A methionine in a loop, flanked by a histidine-bearing strand and a short helix, marks the binding site on our target, 6-carboxy-5,6,7,8-tetrahydropterin synthase from Bacteroidota. An 83-residue minibinder meets this site with its first two helices and the loop between them. Nothing here has been assayed: every structure and every effect on binding is a model's prediction.

Target sequence: MKKKTVYLTRRERFSAAHVLKNDNLTNTENKNIFGKCLNMHGHNYHMFITVKGQVEQKTGFVCDLKELSIVIKKSIIDKLDHQFLNEVEFMKGKISSTENLCISVWDELEEILKSKLKCELHCVKIYETENNIFEYFGNNN

Starting binder: SRKKWDILADQLAGMGLFLGEEQTKSDFLNVLEILLKLLARKAGLPESYIERAKALADEIYEWVKAHKEGKMTAEEIVEKLMN

Predicted complex (target, then binder):
């Protein structure tokens, strides 16, 4: 029988501030690369977490949406919302670009979703602005 | 001291570079709250400075906007924060 995979997406919002800086570079190099982004600024982010899996016959669900919401809130949103991204623990050692934020969110969620909810993370998608949209599908997708 | 107000004003001026292009007033106010928390923790700004800045958030937005437009100096922002 052919496998029927269903994708579901949970949207979350958070506000955060950041500075774009590489601590391994000189002040002159940073100024040339990042310009005004070396000054603190922020965004109202929209984040879309897409998971996939088979519909469980007993429940009719791919995963429990309430538990998915709780996991995303506790693992990600509570740590990012109204925070300075450069000092968020899972962002330390990284330039706080939205590209790296996508990857870091993926890395924080992948095993938790697999172990606790028995669903597979498919995509982390972040709207930094309405015009700047970033997606990460993991290394093995 | 005035030196700590100067630090806040410099940070506010830097944030103002994003107004009208990349950031709305709502974005600015969210960033201001985050900045004030950071400065309280890392720069040792007295709580009275933080509470005053929170109380003046809408005015600070207007001062930073005026500063970006060349209508107010950073020194004038410091004077208003201290008074």
């Amino acid at each position: 029988m052919k496998k029927k995979t269903v994708y579901l997406t949970r949207r979350e919002r958070f506000s955060a501030a950041h500075v774009l800086k590489n601590d391994n570079l000189t002040n002159t190099e940073n100024k040339n690369i990042f310009g005004k982004c070396l000054n603190m600024h922020g965004h109202n982010y929209h984040m879309f977490i897409t998971v996939k899996g088979q519909v469980e016959q007993k429940t009719g669900f791919v995963c429990d949406l309430k538990e998915l919401s709780i996991v995303i809130k506790k693992s990600i949103i509570d740590k990012l919302d109204h925070q300075f991204l450069n000092e968020v623990e899972f962002m330390k050692g990284k330039i706080s670009s939205t590209e790296n934020l996508c990857i870091s969110v993926w890395d924080e969620l992948e095993e938790i979703l697999k172990s606790k909810l028995k669903c597979e993370l498919h995509c982390v998608k972040i709207y930094e602005t309405e015009n700047n949209i970033f997606e990460y599908f993991g290394n093995n997708n | 001291s005035r030196k700590k107000w100067d630090i806040l004003a410099d940070q506010l001026a830097g944030m103002g570079l994003f107004l009208g292009e990349e950031q709305t007033k709502s974005d600015f106010l969210n960033v201001l709250e985050i900045l004030l928390k950071l400065l309280a923790r890392k720069a040792g700004l007295p709580e009275s400075y933080i509470e005053r800045a929170k109380a003046l958030a809408d005015e600070i937005y207007e001062w930073v906007k005026a500063h970006k437009e060349g209508k107010m100096t950073a020194e004038e922002i410091v004077e208003k924060l201290m008074n």

Each mutant is made from and compared with the template, the best design so far. Substitutions are always in the binder.

Problem: Asp27, on the binder's second helix, hydrogen-bonds to target Asn44. What does Asp27Glu do?

Solution: It is predicted to stabilize the complex and becomes the template. Glu27 lies against target His43 and Asn44 and hydrogen-bonds to the latter's backbone, while binder Ser26 and Asn30 gain hydrogen bonds to target Asn44 and His82, respectively. The extra methylene probably helps the carboxylate reach the strand.

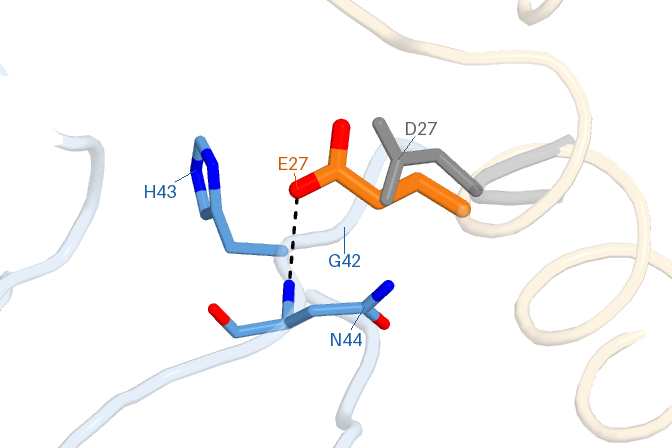
Asp27Glu, with the old side chain gray, the new one orange and target Gly42, His43 and Asn44 blue. These views use one predicted model apiece and draw its polar contacts as dashes; the discussion ignores those that don't recur across predictions.

Problem: Binder Asn30 hydrogen-bonds to target Ser15, Asn44 and His82, and its neighbor Val31 touches target Ala17, Met40, His41 and Gly42. How do Asn30Ile and Val31Ala fare together?

Solution: The calculation favors the pair, and both are kept. Ile30 rests on target Ser15 and Ala16, and Ala31 on His41. Binder Glu33 gains a hydrogen bond to target His82 as Lys37 loses its own. Nonpolar packing beside a smaller neighbor may seat the helix better, though neither substitution can be credited alone.

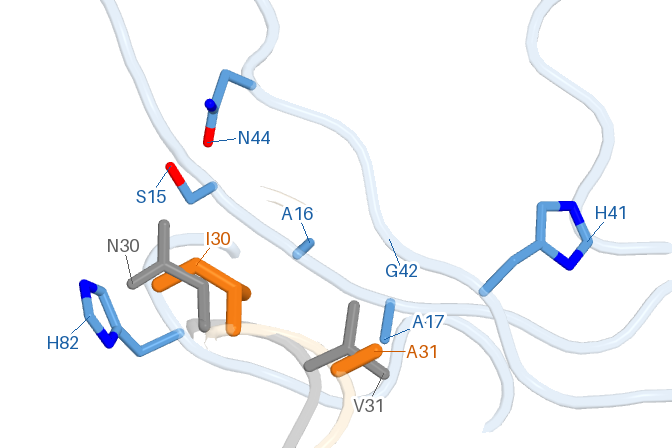
Asn30Ile and Val31Ala beside target Ser15, Ala16, Ala17 and His41.

Problem: Binder Met15 touches target Met40, Thr24 grazes target Asn44, and Glu27 follows the target strand from Gly42 to Asn44. What happens with Met15Phe, Thr24Asn and Glu27Gln?

Solution: This mutant is predicted to be severely damaging and is dropped. Phe15 still meets Met40, but Asn24 has no lasting contact and Gln27 only brushes the strand. Losing the carboxylate's fit is one plausible cause.

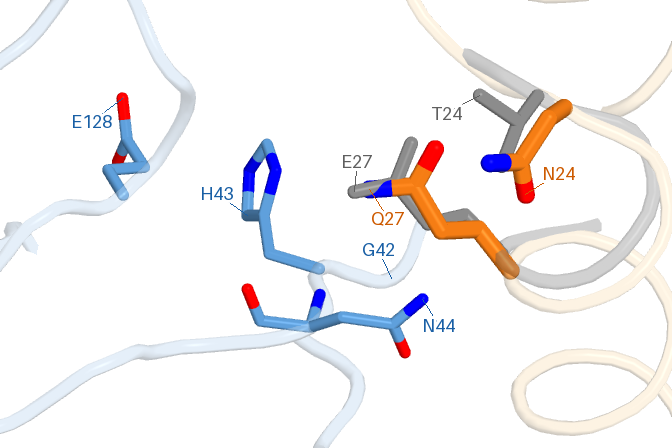
Glu27Gln and Thr24Asn near target Gly42, His43 and Asn44.

Problem: Lys68, on the binder's third helix, has no persistent target contact. Does Lys68Phe matter?

Solution: It is computed to be neutral, and the template stays. Phe68 finds no partner either, presumably because it is too far away.

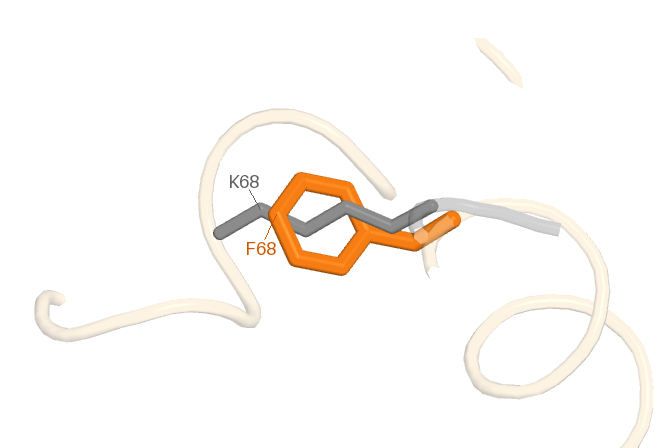
Lys68Phe, with no target residue close enough to draw.

Problem: Ile34, on the binder's second helix, contacts target Ala16, Ala17, His82, Gln83 and Phe84, while binder Ala40 and Leu45 have no regular partners. What comes of Ile34Val, Ala40Lys and Leu45Tyr?

Solution: The combination is computed to be favorable, and all three enter the template. Val34 touches target Ala17, Met40, Gln83 and Phe84, while Lys40 and Tyr45 stay off the interface. Binder Lys37 regains its bond to the target His82 backbone, and Leu35 eases off Met40. These contacts do not reveal which substitution helps.

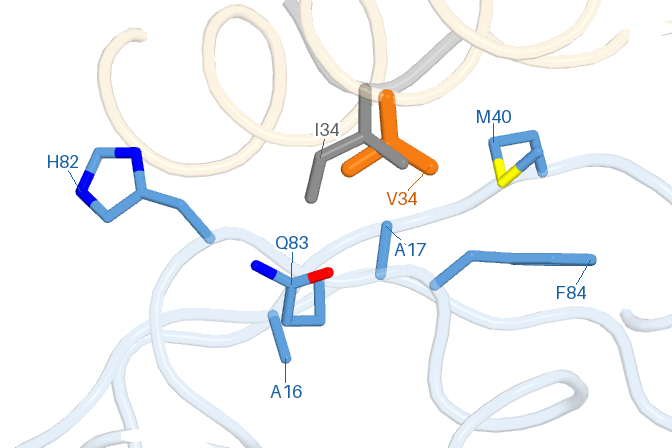
Ile34Val among target Ala17, Met40, Gln83 and Phe84.

Problem: Binder Gly14 skims target Asn39, while Glu27 and Lys37 hydrogen-bond to the target backbone at Asn44 and His82. What follows from Gly14Leu, Glu27Leu and Lys37Leu?

Solution: The calculation strongly disfavors the mutant, which is discarded. No reliable binding arrangement emerges, so its contacts cannot be read. Leucine side chains cannot form those hydrogen bonds, and added bulk at position 14 might also crowd the target.

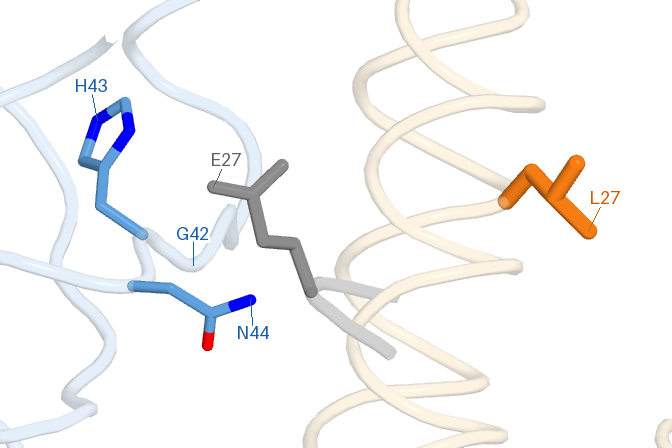
Glu27Leu, laid onto the template's pose, beside target Gly42, His43 and Asn44.

Problem: Binder Ile30 touches target Ser15, Ala16 and His82, Leu35 grazes Met40, and Leu38 leans on Phe84. How does the second helix take Ile30Leu, Leu35Val and Leu38Ile?

Solution: Together they are predicted to destabilize the complex and are not kept. Leu30 adds target Ala17, Val35 meets Met40, and Ile38 retains Phe84. The contacts do not explain the decline, although the net gain in beta-branched residues could strain the helix.

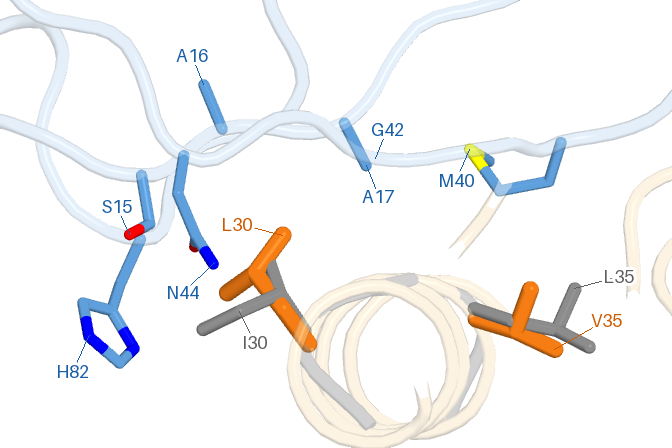
Ile30Leu and Leu35Val near target Ser15, Ala16, Ala17, Met40 and His82.

Problem: Phe18, on the binder's first helix, nestles against target Lys36, Cys37, Asn39 and His41, while binder Lys40 lies off the interface. What do Phe18Asn and Lys40Phe do?

Solution: They are computed to be highly unfavorable, so the template stands. Asn18 reaches only target Lys36, and Phe40 has no lasting partner. Binder Leu17 and Glu22 let go of Lys36, and Glu27 loses its backbone bond. A small polar side chain probably covers this patch poorly.

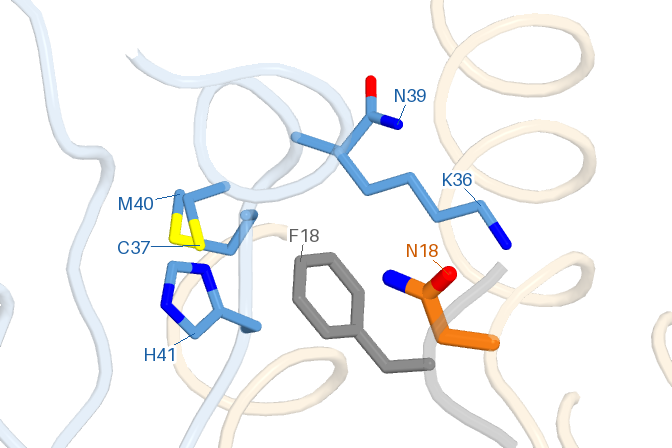
Phe18Asn beside target Lys36, Cys37, Asn39 and His41.

Problem: Binder Phe18 covers that same patch, and Ile30 covers target Ser15, Ala16 and His82. What if Phe18Asn comes with Ile30Asn?

Solution: The pair is predicted to destabilize the complex greatly and is set aside. The binder shifts position, leaving Asn18 without a regular contact and Asn30 just brushing target Ser15 and His82. Removing two hydrophobic contacts at once may leave too little to hold it in place.

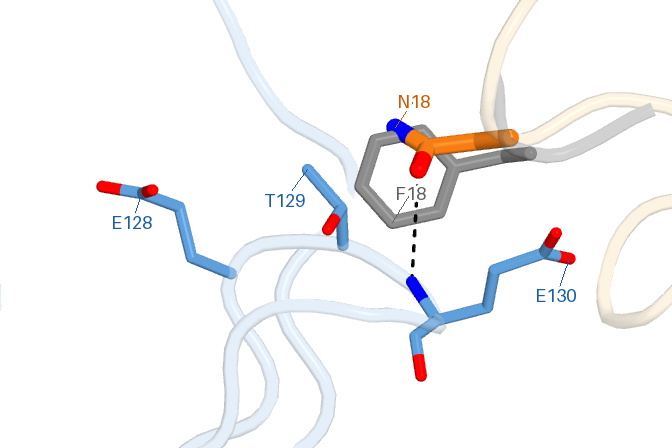
Phe18Asn, with the template laid onto the mutant's pose, near target Glu128, Thr129 and Glu130.

Problem: Binder Lys37 hydrogen-bonds to the backbone of target His82. What is the effect of Lys37Thr?

Solution: It is predicted to be tolerated, without displacing the template. Thr37 makes no sustained contact, suggesting that the flexible lysine's bond is worth little.

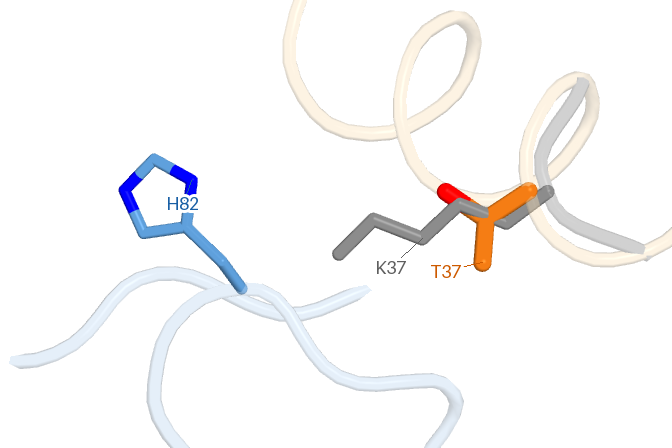
Lys37Thr beside target His82.

Problem: Binder Ala31 sits against target Met40 and His41. How does Ala31Glu fare?

Solution: It is strongly disfavored by the calculation, and alanine stays. Glu31 touches target His41 and Gly42 and hydrogen-bonds to the Gly42 backbone, while binder Glu27 loses its contact with that glycine. Burying a charge in tight quarters near another glutamate probably costs more than the new bond repays.

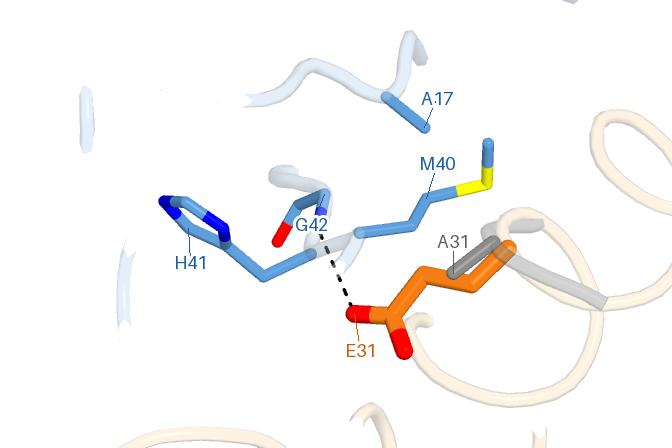
Ala31Glu among target Ala17, Met40, His41 and Gly42.

Problem: Binder Phe18 spans the patch between target Lys36 and His41, and Val34 touches target Ala17, Met40, Gln83 and Phe84. What results from Phe18Asn with Val34Met?

Solution: The mutant is computed to be unfavorable and is not adopted. Asn18 touches target Lys36 and bonds to its backbone, while Met34 trades Phe84 for His82. Binder Gly14 and Glu27 gain hydrogen bonds to target Asn39 and His43, but Glu27 leaves Asn44 and Glu22 loses its salt bridge to Lys36. The new polar contacts seem not to replace the lost packing.

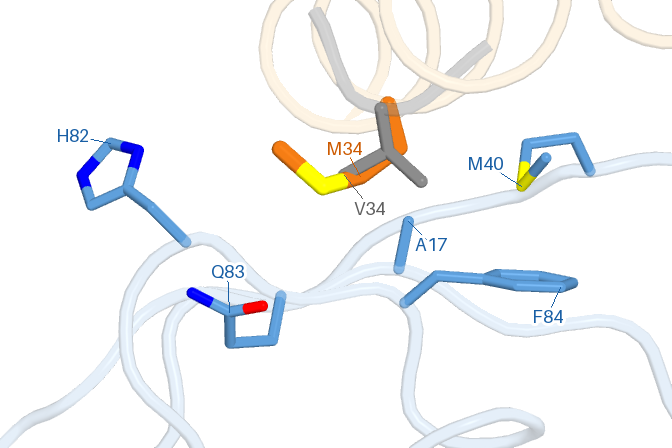
Val34Met among target Ala17, Met40, His82, Gln83 and Phe84.

Problem: The ring of binder Phe18 contacts target Lys36, Cys37, Asn39 and His41. What about Phe18Leu alone?

Solution: The calculation finds little difference, and the template keeps phenylalanine. Leu18 holds target Lys36 and His41, while binder Gly14, Glu22 and Glu27 change contacts as in the previous mutant. Those polar contacts therefore look exchangeable, and position 18 appears to need hydrophobic bulk more than aromaticity.

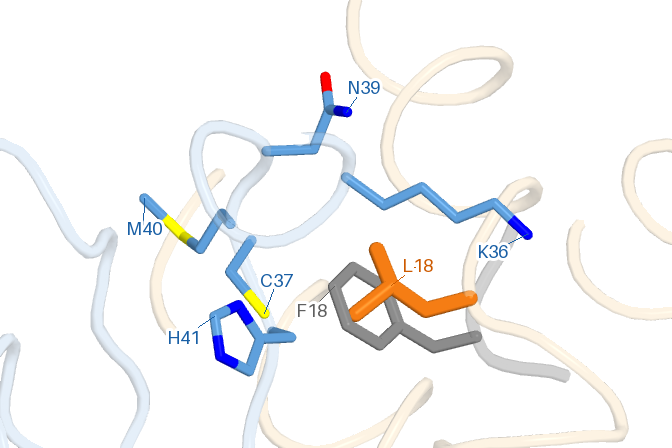
Phe18Leu beside target Lys36, Cys37, Asn39 and His41.

Problem: Gln23, in the binder's loop, and Lys37 hydrogen-bond to the target backbone at Gly42 and His82, respectively. What do Gln23Met and Lys37Glu bring?

Solution: They are predicted to be tolerated but offer no gain and are not kept. Met23 lies against target His41, and Glu37 has no regular partner. New packing may offset the lost bonds, or those bonds may contribute little.

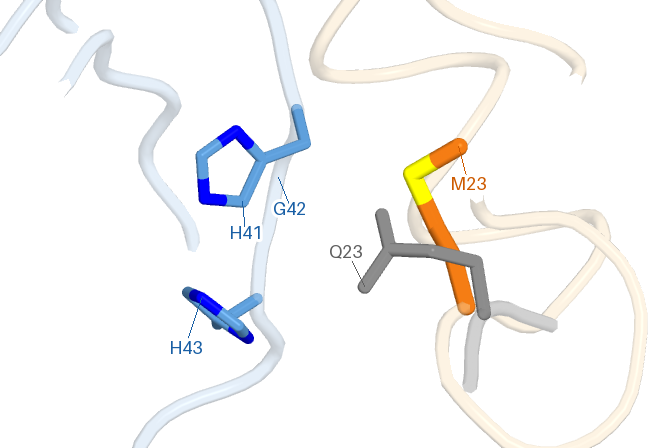
Gln23Met near target His41, Gly42 and His43.

Problem: Leu17, on the binder's first helix, rests against target Lys36. How does Leu17Ile compare?

Solution: The swap is computed to be neutral, leaving the template unchanged. Ile17 touches the same lysine, whose flexible hydrocarbon stem likely accommodates either isomer.

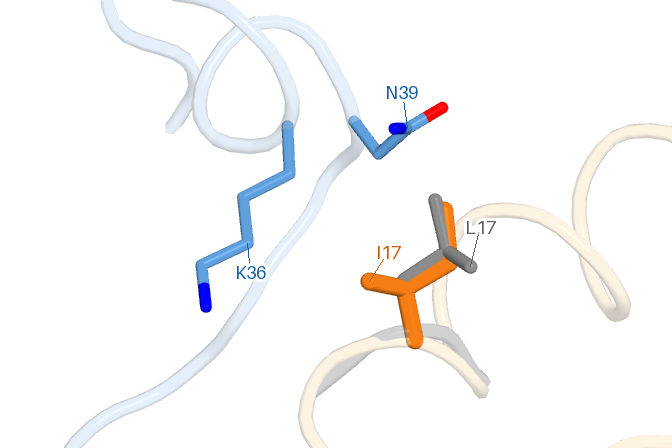
Leu17Ile beside target Lys36 and Asn39.

Problem: Binder Val34 contacts target Ala17, Met40, Gln83 and Phe84. What happens when Val34Ile restores the starting residue?

Solution: The reversal is predicted to be tolerated with little change, and valine stays. Ile34 recovers its original contacts, and binder Leu35 settles back onto target Met40. Valine alone is thus unlikely to explain the earlier gain from Ile34Val, Ala40Lys and Leu45Tyr.

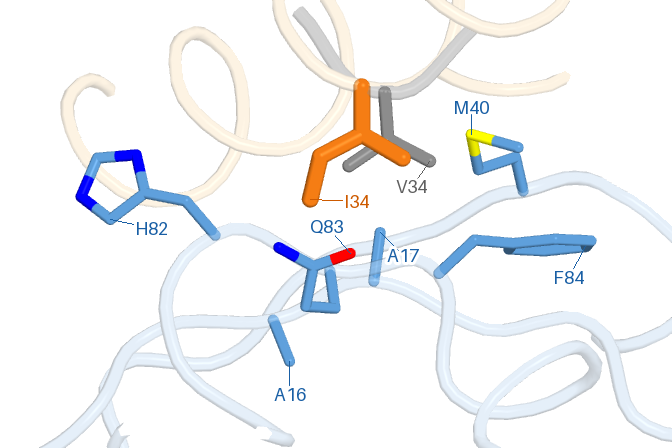
Val34Ile among target Ala16, Ala17, His82, Gln83 and Phe84.

Problem: Binder Phe18 covers the patch around target Lys36, Glu22 forms a salt bridge with that lysine, and Gln23 bonds to the target Gly42 backbone. What do Phe18Glu, Glu22Phe and Gln23Asn do?

Solution: They are predicted to be very damaging and are rejected. Glu18 touches only target Lys36, Phe22 has no lasting contact, and Asn23 keeps the backbone bond. Binder Gly14 and Glu27 rearrange as with Phe18Leu. Since that mutant also loses the salt bridge without penalty, charge in place of hydrophobic bulk at position 18 is the likeliest cause, though it is not isolated.

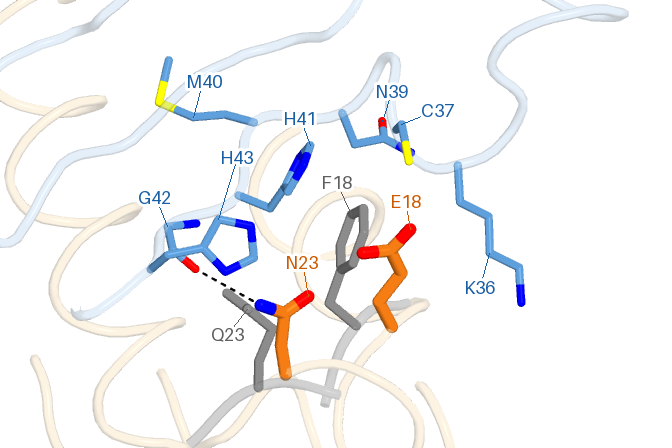
Phe18Glu and Gln23Asn near target Lys36, Cys37, Asn39, His41 and Gly42.

The best design overall carries Asp27Glu, Asn30Ile, Val31Ala, Ile34Val, Ala40Lys and Leu45Tyr. The calculation strongly favors it over the start and models its interface with confidence.

Final binder: SRKKWDILADQLAGMGLFLGEEQTKSEFLIALEVLLKLLKRKAGYPESYIERAKALADEIYEWVKAHKEGKMTAEEIVEKLMN

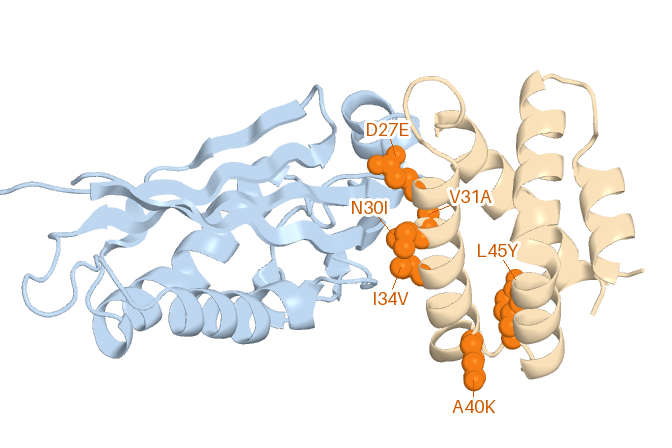
The final complex, with the target pale blue, the binder pale orange and side chains that differ from the start as orange spheres.

Against this target, the predictions favor a hydrophobic face edged with polar contacts. On the binder's first helix, they prefer phenylalanine or leucine at position 18, against target Lys36 and His41. On the second, they favor glutamate at 27 along the target strand from Gly42 to Asn44, isoleucine at 30 paired with a small alanine at 31, and valine or isoleucine at 34 over target Ala17 and Phe84. Binder Met15 and Leu38 cover target Met40 and Phe84, and binder Arg41 and Lys42 form salt bridges with target Glu87, although no mutant isolates their contributions.

Binder positions 17, 23, 37 and 68 appear more forgiving. The predictions argue most directly against glutamate at 31, and they also disfavor every combination tried that puts asparagine or glutamate at 18 or removes the carboxylate at 27.